Shaping a nanobody against a DUF5105 protein

The surface this nanobody covers has two parts: helices lined with asparagines and acidic side chains, and loops rich in lysine and arginine. It belongs to a DUF5105 domain-containing protein from Lachnospiraceae. All structures and binding effects here are inferred by computation, not observed in experiments.

Target sequence: MKKGKKPVLRKVGITALLLFSAFGLSACKPKYGKNETPVMTTAAANVEINMDFDQIHNDVVENMDPKDYPFVKSLNISGDNSTKMVTVTAEIMDNVSTEALNLFLKNLMENIANEAAIQDFRYTRSTDTEFGSFFKKYGVHYTITRGEETVEDVTVNPGDSFPFQG

Starting nanobody: QVKLEESGGGLVQAGGSLRLSCAASGSIGGIDYMGWFRQAPGKEREFVADINTGTGTKYYADSVKGRFTIYRDNYKNTVYLQMNSLKPEDTAVYYCNAEFVSEDIDYWGQGTQVTVSS

Co-folded model of the target and the binder:
């Protein structure tokens, strides 16, 4: 499989059933286009795994070095698995350049997608040229404020490009 | 092809420490993430920790945060996993992993056994 999934589940929300059931169940690890299973039910690739957005928030905030983004006064990441939307709110200081804000937003979204991929390995991780595949399934609404002023209020639908592009 | 060679596993008492090493060789240009997974008997292989080779950003499973530290040497071809405060539930075979994201390909080491006795 040239373009497929990893051979092994990273963090498995899905456990392969030992042997159960009909033949064929032994193909539990889908490698890379068609995913098996692990356990359990058969169609591991079809199982939806809900994201733990509190954990994504905590992990992303821990991973991003505050020294690189001293202009960010607050940051909150949440989301809704039923609507497939991530919500980002951030408060920034005065006199932040568009370039600095865009770099922050790019790194933020890269890390959100990376942490989602740790919760569900079927998502790909971000690279320096592409965001991870989590955002093909989840959209993002992000709001950036400066004092009482809203500087950005943007909704990006699943699969659409971010305005700051990565 | 990429070859990954792990070392550093062994038997240790609960509360003890071990350091795993993984050296990568071969066509290693383009590795995006490098790190560790583990598999206990009868369980699925699970993520432990890795590093983005470009940015240096480190990622950890919740179960090891605060106890395990991943880091890379100056030559960028070897990663280490420092495992402190080991618990019996850390007992597993630990596998090194190198990920090429754009090609959606992973490479795996042969595994090194870590056994934590109570």
């Amino acid at each position: 499989m040239k373009k497929g999934k990893k051979p092994v589940l990273r963090k498995v929300g899905i456990t392969a059933l030992l042997l159960f059931s009909a033949f064929g169940l032994s193909a539990c690890k889908p490698k890379y286009g068609k995913n098996e299973t692990p356990v359990m039910t058969t169609a591991a690739a079809n199982v939806e795994i809900n994201m733990d957005f509190d954990q994504i928030h905590n992990d992303v905030v821990e991973n991003m070095d505050p020294k690189d983004y001293p202009f960010v006064k607050s940051l909150n990441i949440s989301g809704d698995n039923s609507t497939k939307m991530v919500t980002v709110t951030a408060e920034i200081m005065d006199n932040v350049s568009t370039e600095a804000l865009n770099l922050f937003l790019k790194n933020l979204m890269e890390n959100i997608a990376n942490e989602a991929a740790i919760q569900d390995f079927r998502y790909t991780r971000s690279t320096d040229t592409e965001f991870g595949s989590f955002f093909k399934k989840y959209g993002v609404h992000y709001t950036i404020t400066r004092g009482e002023e809203t500087v950005e209020d943007v909704t990006v639908n699943p699969g659409d490009s971010f305005p700051f592009q990565g | 092809q990429v070859k990954l060679e792990e070392s550093g596993g062994g038997l240790v008492q609960a509360g003890g420490s071990l350091r795993l090493s993984c050296a990568a060789s071969g066509s290693i240009g383009g590795i995006d993430y490098m790190g560790w997974f583990r598999q206990a008997p009868g369980k699925e292989r699970e993520f432990v920790a890795d590093i983005n080779t470009g940015t240096g950003t480190k990622y950890y499973a919740d179960s090891v945060k605060g106890r395990f530290t991943i880091y890379r040497d100056n030559y960028k071809n070897t990663v280490y996993l420092q495992m402190n405060s080991l618990k019996p539930e850390d007992t597993a075979v630990y596998y090194c992993n190198a990920e090429f994201v754009s090609e959606d390909i992973d490479y795996w080491g042969q595994g090194t056994q870590v056994t934590v006795s109570s």

Numbering is sequential along each chain, not an antibody scheme. In the starting model, the binder's first two recognition loops, CDR1 and CDR2, meet the helices and the loop around target Arg125, while CDR3 reaches toward the target's basic N-terminal stretch. Each mutant is made from the best design so far and compared with it.

1. Problem: Binder Asp106, in CDR3, only grazes target Lys6. Does predicted binding get worse or better with p.Asp106Gly? Solution: Worse, most likely. The mutant has no reliable modelled position on the target. Glycine removes a negative charge near a basic stretch and loosens the backbone, and either could matter.

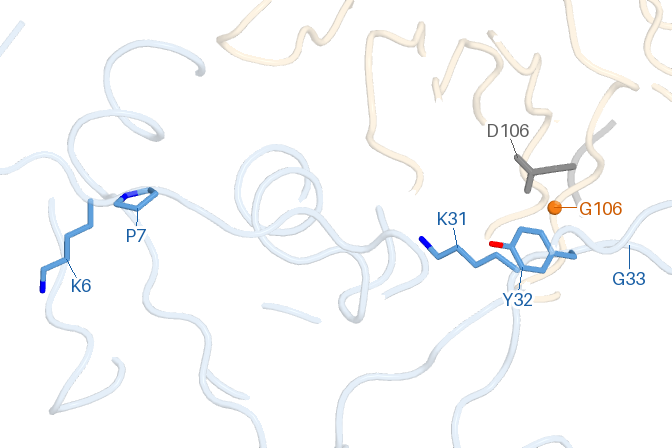
Binder p.Asp106Gly, with the old residue in gray, the new in orange, and target residues including Lys6, Pro7 and Tyr32 in blue. Here and below, any dashes link polar atoms that lie close in one sampled model; the discussion ignores those that don't recur across predictions.

2. Problem: Binder Tyr59, in CDR2, hydrogen-bonds to target Asn111 and Asn114 and rests against Asn114, Glu115 and Ile118. Binder Asp104, in CDR3, brushes target Lys2, Lys3 and Lys5. Does the mutant with p.Tyr59Pro and p.Asp104Ala bind less well? Solution: Yes, far less well, the prediction says, and no dependable complex emerges. Proline lacks tyrosine's aromatic ring and hydroxyl and may distort the strand, though the two substitutions cannot be separated.

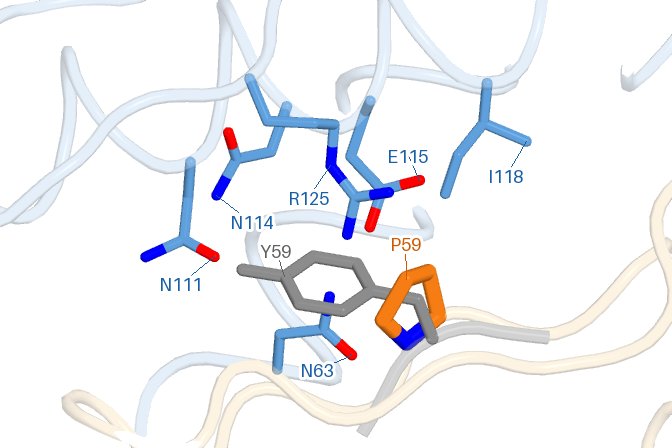
Binder p.Tyr59Pro, overlaid on the earlier pose, with target Asn111, Asn114, Glu115 and Ile118.

3. Problem: Binder Tyr33, in CDR1, lies against target Arg125 and hydrogen-bonds to Asn114 and the Ser126 backbone, while binder Asp106 skims target Lys6. With p.Tyr33Leu and p.Asp106Trp, does binding match, exceed or fall short of the starting design's? Solution: It is predicted to fall far short. The mutant's placement is uncertain. Leucine cannot supply those hydrogen bonds, a plausible cause, but the bulky tryptophan may contribute.

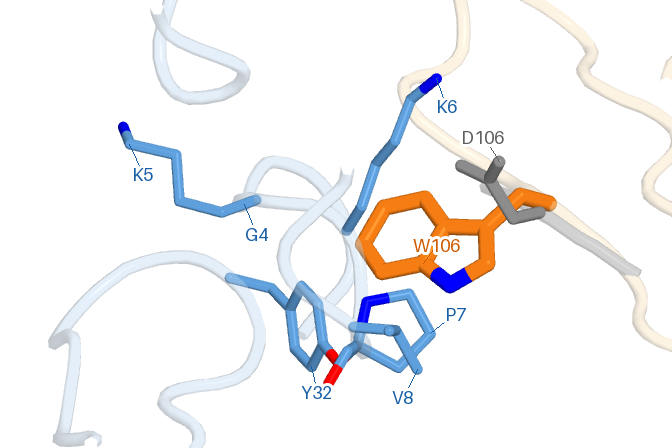
Binder p.Asp106Trp, overlaid on the earlier pose, with target Lys5, Lys6, Pro7 and Tyr32.

4. Problem: Binder Asp50, in CDR2, forms a salt bridge with target Arg125, and binder Glu99, in CDR3, does so with target Lys6 and Arg10. Is binding diminished by p.Asp50Phe with p.Glu99Ala? Solution: Yes, predicted binding is greatly diminished, with no convincing fit. Both acids lose their charge, probably leaving basic target residues without partners. Each substitution's share is unknown.

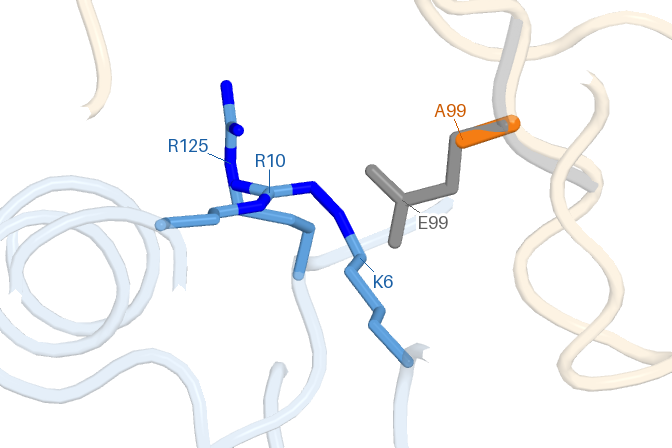
Binder p.Glu99Ala, overlaid on the earlier pose, with target Lys6, Arg10 and Arg125.

5. Problem: Binder Asp104 and Asp106 lightly touch the target's N-terminal lysines. Does binding get worse or better with p.Asp104Glu and p.Asp106Asn? Solution: Worse, according to the prediction. These are mild substitutions, one lengthening an acid and the other neutralizing one, yet the model settles on no clear arrangement. The faint original contacts do little to explain why.

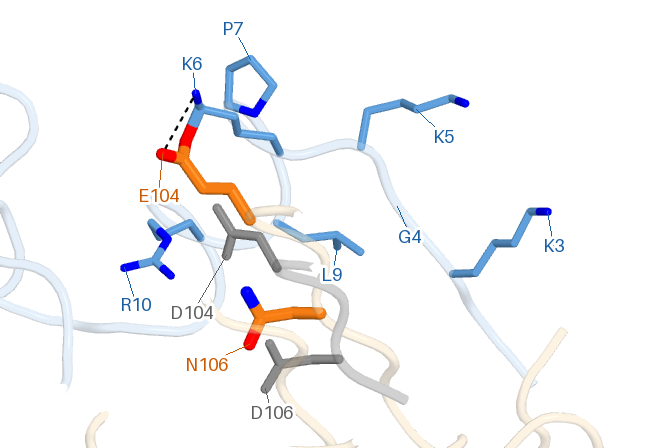
Binder p.Asp104Glu and p.Asp106Asn, with target Lys3, Lys5, Lys6 and Arg10.

6. Problem: Binder Asp32, in CDR1, just reaches target Thr127. Does the p.Asp32Ser mutant bind less well than the starting design? Solution: Yes, it is expected to bind far less well, and it cannot be placed reliably. So marginal a contact does not explain the loss. Perhaps the aspartate helps shape the loop that presents neighboring binder Tyr33.

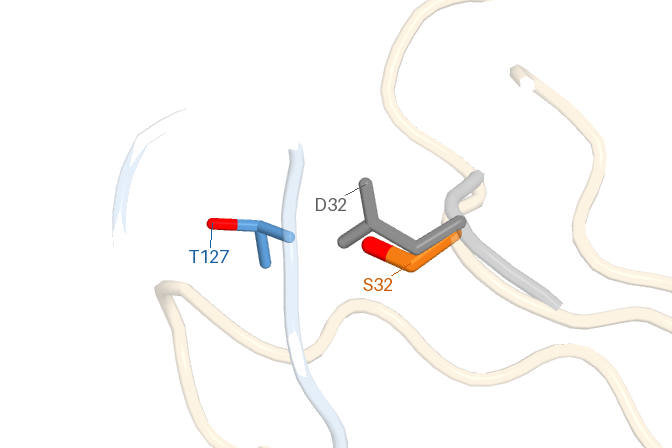
Binder p.Asp32Ser, overlaid on the earlier pose, with target Thr127.

7. Problem: Binder Asn52 and Gly54, in CDR2, make no consistent contact with the target. With p.Asn52Lys and p.Gly54Ser, does binding match, exceed or fall short of the starting design's? Solution: Predicted binding far exceeds it, and both substitutions are carried forward. The binder shifts, its Lys52 forming salt bridges with target Glu110 and Asp128, and its Ser54 hydrogen-bonding to Asp128. A positive charge and a hydroxyl seem to suit this previously unused acidic patch, though neither can be credited alone.

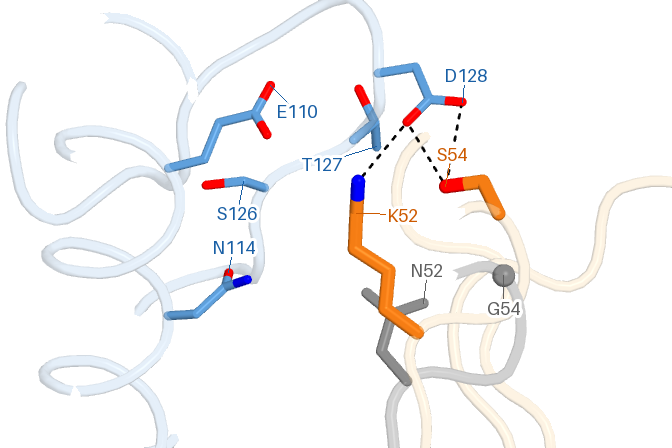
Binder p.Asn52Lys and p.Gly54Ser, with target Glu110, Thr127 and Asp128.

8. Problem: Binder Asp50 still pairs with target Arg125, while binder Asn97, at the base of CDR3, has no regular target partner. Is binding diminished by p.Asp50Asn with p.Asn97His? Solution: Yes, sharply so in the prediction, which yields no trustworthy complex. Asparagine keeps aspartate's size but not its charge, suggesting that the salt bridge matters. The histidine could also be disruptive.

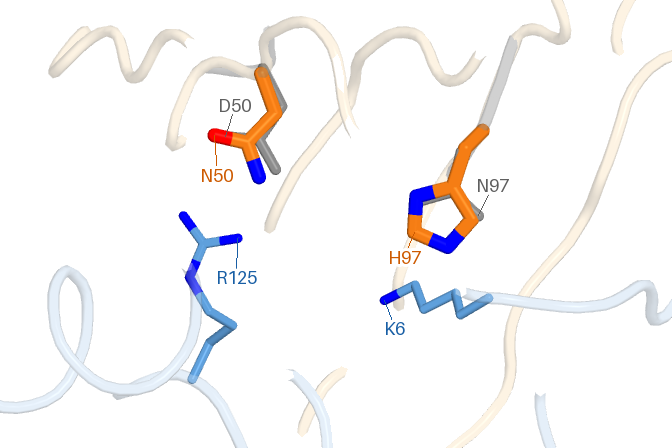
Binder p.Asp50Asn and p.Asn97His, overlaid on the earlier pose, with target Lys6 and Arg125.

9. Problem: The single substitution p.Asp50Tyr replaces the binder's acid opposite target Arg125 with an aromatic ring. Does predicted binding get worse or better? Solution: Much worse, most likely, and the binding geometry is unresolved. This time the effect belongs to position 50 alone. Tyrosine can stack against arginine, but here a short, charged side chain appears to fit much better.

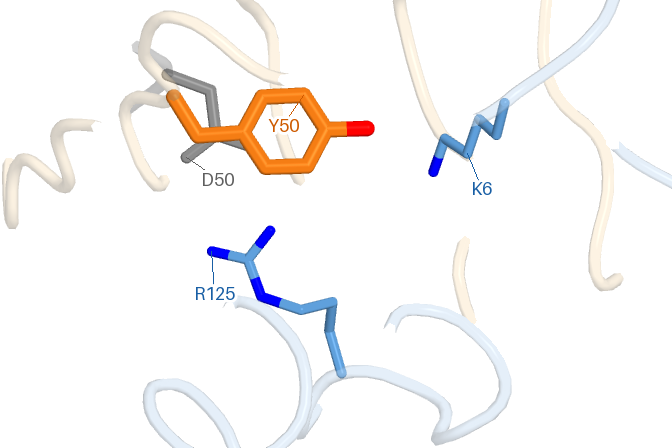
Binder p.Asp50Tyr, overlaid on the earlier pose, with target Lys6 and Arg125.

10. Problem: Binder Tyr33 still contacts target Asn114, Arg125 and Ser126. Does a mutant carrying only p.Tyr33Leu bind less well than the best design so far? Solution: Yes, far less well by computation, with no well-defined placement. Leucine is thus damaging even without the tryptophan of mutant 3. It probably cannot replace either the flat ring against the arginine or the hydroxyl linking the target's helix and loop.

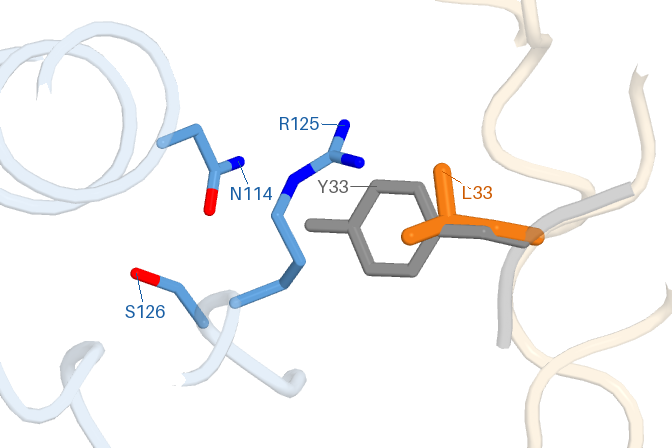
Binder p.Tyr33Leu, overlaid on the earlier pose, with target Asn114, Arg125 and Ser126.

11. Problem: Binder Lys58, in CDR2, grazes target Asn63, and binder Asp106 now lies against target Lys6 in a salt bridge. With p.Lys58Gly and p.Asp106Asn, does binding match, exceed or fall short of the best design so far? Solution: It is predicted to roughly match it, and neither substitution is kept. The binder moves, its Gly58 still grazing target Asn63 and its Asn106 brushing target Lys34 and Asn35. This salt bridge seems dispensable, unless the glycine or the movement compensates.

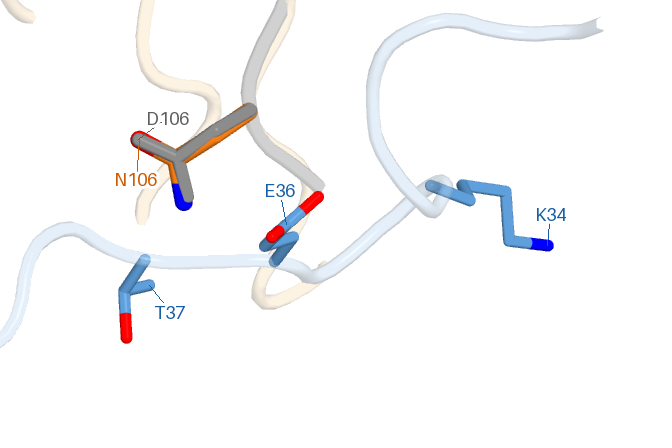
Binder p.Asp106Asn, with the earlier binder overlaid on the mutant's pose, beside target Lys34, Glu36 and Thr37.

12. Problem: Binder Tyr59 lies along the target helix bearing Asn111, Asn114, Glu115 and Ile118, hydrogen-bonding to both asparagines. Is binding diminished by p.Tyr59Asn? Solution: Yes, modelled binding drops steeply, and no credible arrangement appears. Asparagine can form hydrogen bonds too, but it is probably too short to reach the same partners and offers much less surface to the helix.

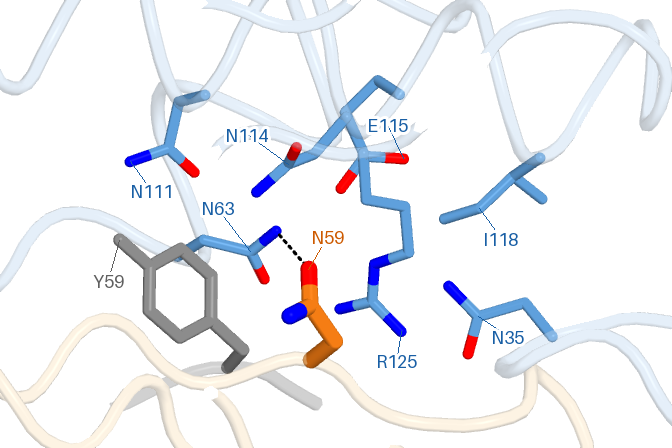
Binder p.Tyr59Asn, with target Asn111, Asn114, Glu115 and Ile118.

13. Problem: Binder Ile28, in CDR1, has no lasting target contact, while binder Thr57, in CDR2, rests on target Asn63. Does predicted binding get worse or better with p.Ile28Thr and p.Thr57Phe? Solution: Better, most likely, and both are carried forward. Binder Phe57 spreads across target Asn63, Asn107 and Asn111. As the pose adjusts, binder Lys52 gains contact with target Thr127, and binder Phe47 loses target Phe121. The broad ring is the likelier contributor, since Thr28 also lacks a steady partner, but neither substitution is tested alone.

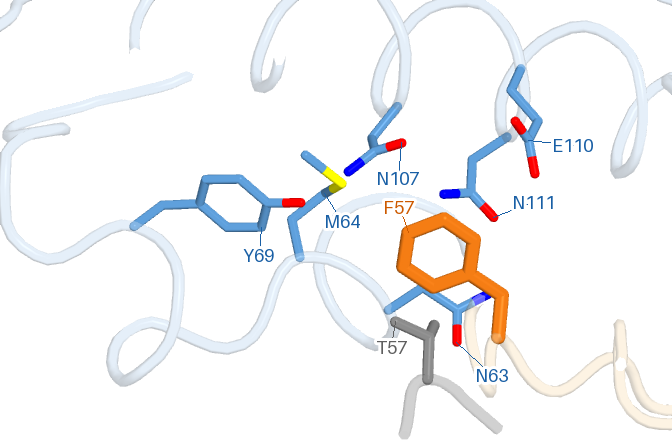
Binder p.Thr57Phe, with target Asn63, Tyr69, Asn107 and Asn111.

14. Problem: Binder Lys52 bridges target Glu110 and Asp128 and touches Thr127, while binder Phe57 covers the target's asparagine patch. Does the mutant with p.Lys52Ala and p.Phe57Glu bind less well? Solution: Yes, it is predicted to bind far less well, with no secure position. The salt bridges and the ring go together, and the new glutamate may be repelled by target Glu110. Any of these could contribute.

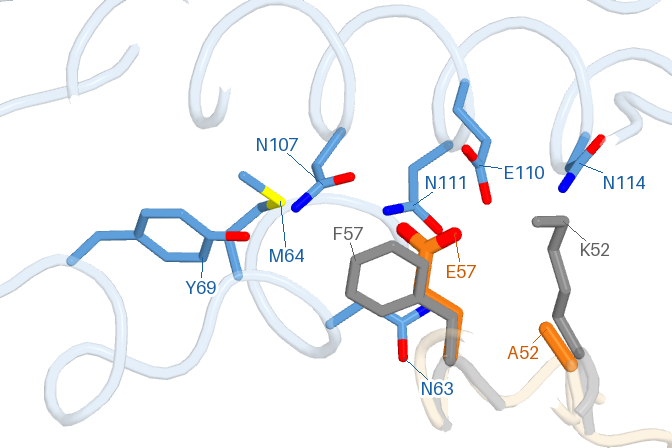
Binder p.Lys52Ala and p.Phe57Glu, overlaid on the earlier pose, with target Asn63, Asn107, Glu110 and Asn111.

15. Problem: Binder Tyr59 retains its contacts along the target helix, and binder Asp104 now skims target Gly4. With p.Tyr59Gly and p.Asp104Phe, does binding match, exceed or fall short of the best design so far? Solution: Computed binding falls far short, and the complex is poorly defined. Losing the whole tyrosine side chain is the likely cause, in line with mutant 12, although the phenylalanine's effect is not isolated.

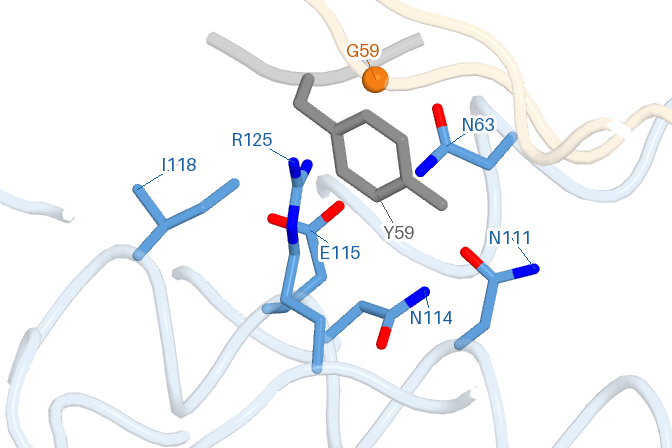
Binder p.Tyr59Gly, with target Asn111, Asn114, Glu115 and Ile118.

16. Problem: In the current pose, binder Asp106 makes only glancing contact with target Gly4. Is binding diminished by p.Asp106Tyr? Solution: No, predicted binding is enhanced, and the substitution is kept. The binder repositions so that its Tyr106 leans on target Lys6 and forms a backbone-to-backbone hydrogen bond with target Asn35. The ring plausibly suits lysine's long hydrocarbon stem, offering surface that glycine and asparagine lack. Tryptophan here was tried only alongside the damaging p.Tyr33Leu, so its own effect remains unknown.

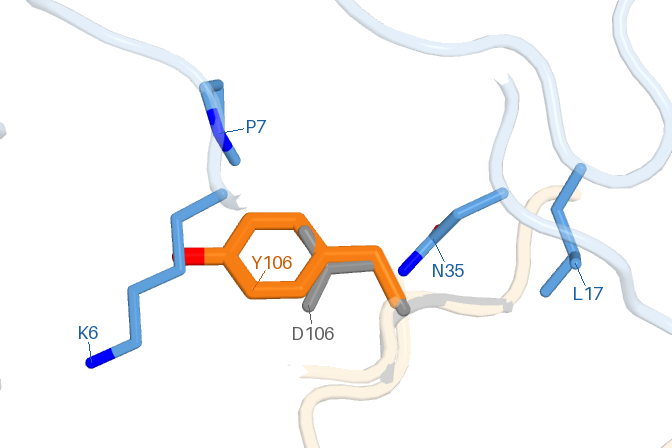
Binder p.Asp106Tyr, with the earlier binder overlaid on the mutant's pose, beside target Lys6, Pro7 and Asn35.

17. Problem: Binder Phe57 covers target Asn63, Asn107 and Asn111, and binder Tyr107, in CDR3, sits against target Met1. Does predicted binding get worse or better with p.Phe57Gln and p.Tyr107Phe? Solution: Much worse, most likely. In a shifted pose, binder Gln57 keeps only target Asn63, and binder Phe107 just reaches target Asn35. Binder Lys52 no longer nestles against target Glu110, and binder Lys58 loses a backbone hydrogen bond to target Asn63. Removing the ring at 57 may unsettle its CDR2 neighbors, though the hydroxyl lost at 107 could also matter.

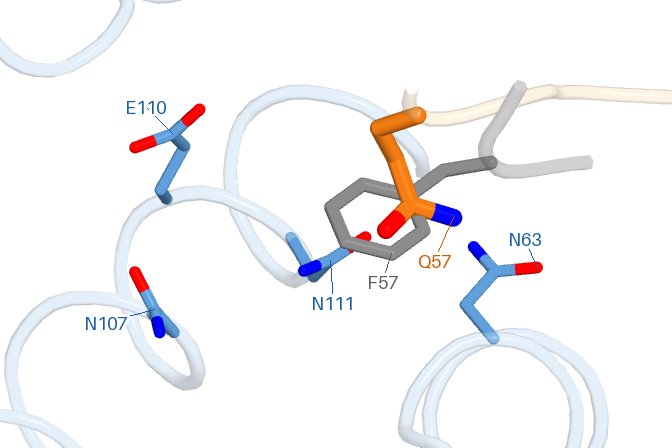
Binder p.Phe57Gln, with target Asn63, Asn107, Glu110 and Asn111.

The best design overall is mutant 16, which carries p.Ile28Thr, p.Asn52Lys, p.Gly54Ser, p.Thr57Phe and p.Asp106Tyr. It is predicted to bind far better than the starting nanobody, and its interface is modelled with confidence.

Final nanobody: QVKLEESGGGLVQAGGSLRLSCAASGSTGGIDYMGWFRQAPGKEREFVADIKTSTGFKYYADSVKGRFTIYRDNYKNTVYLQMNSLKPEDTAVYYCNAEFVSEDIYYWGQGTQVTVSS

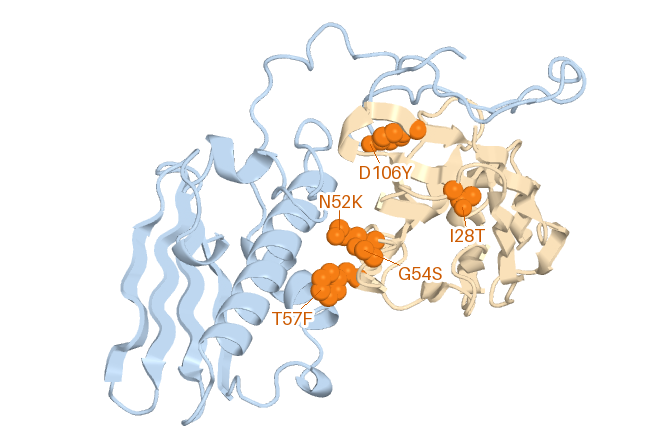
The whole final complex, with the target in pale blue, the binder in pale orange and side chains that differ from the start as orange spheres.

What does this target want from a binder? The predictions favor a core of Tyr33, Asp50 and Tyr59, each supported by a single substitution. The tyrosines combine flat rings with hydrogen bonds around target Asn114, and the short acid pairs with target Arg125. They also favor keeping binder Asp32, for reasons its contacts do not reveal.

Around that core, the models prefer a positive side chain at binder position 52 and a small hydrogen-bond donor at 54, facing the acidic patch of target Glu110 and Asp128. They also prefer an aromatic ring at binder position 57, over the helical asparagines. All three preferences rest on paired substitutions. In CDR3, tyrosine at 106 improves the prediction on its own, while binder Glu99 maintains a salt bridge to target Lys6.

The predictions argue against trading the core tyrosines for smaller side chains, removing the charge at binder position 50 and, less directly, putting glutamate or glutamine at 57. Although this surface is largely polar, the favored binder meets it with aromatic rings as well as complementary charges.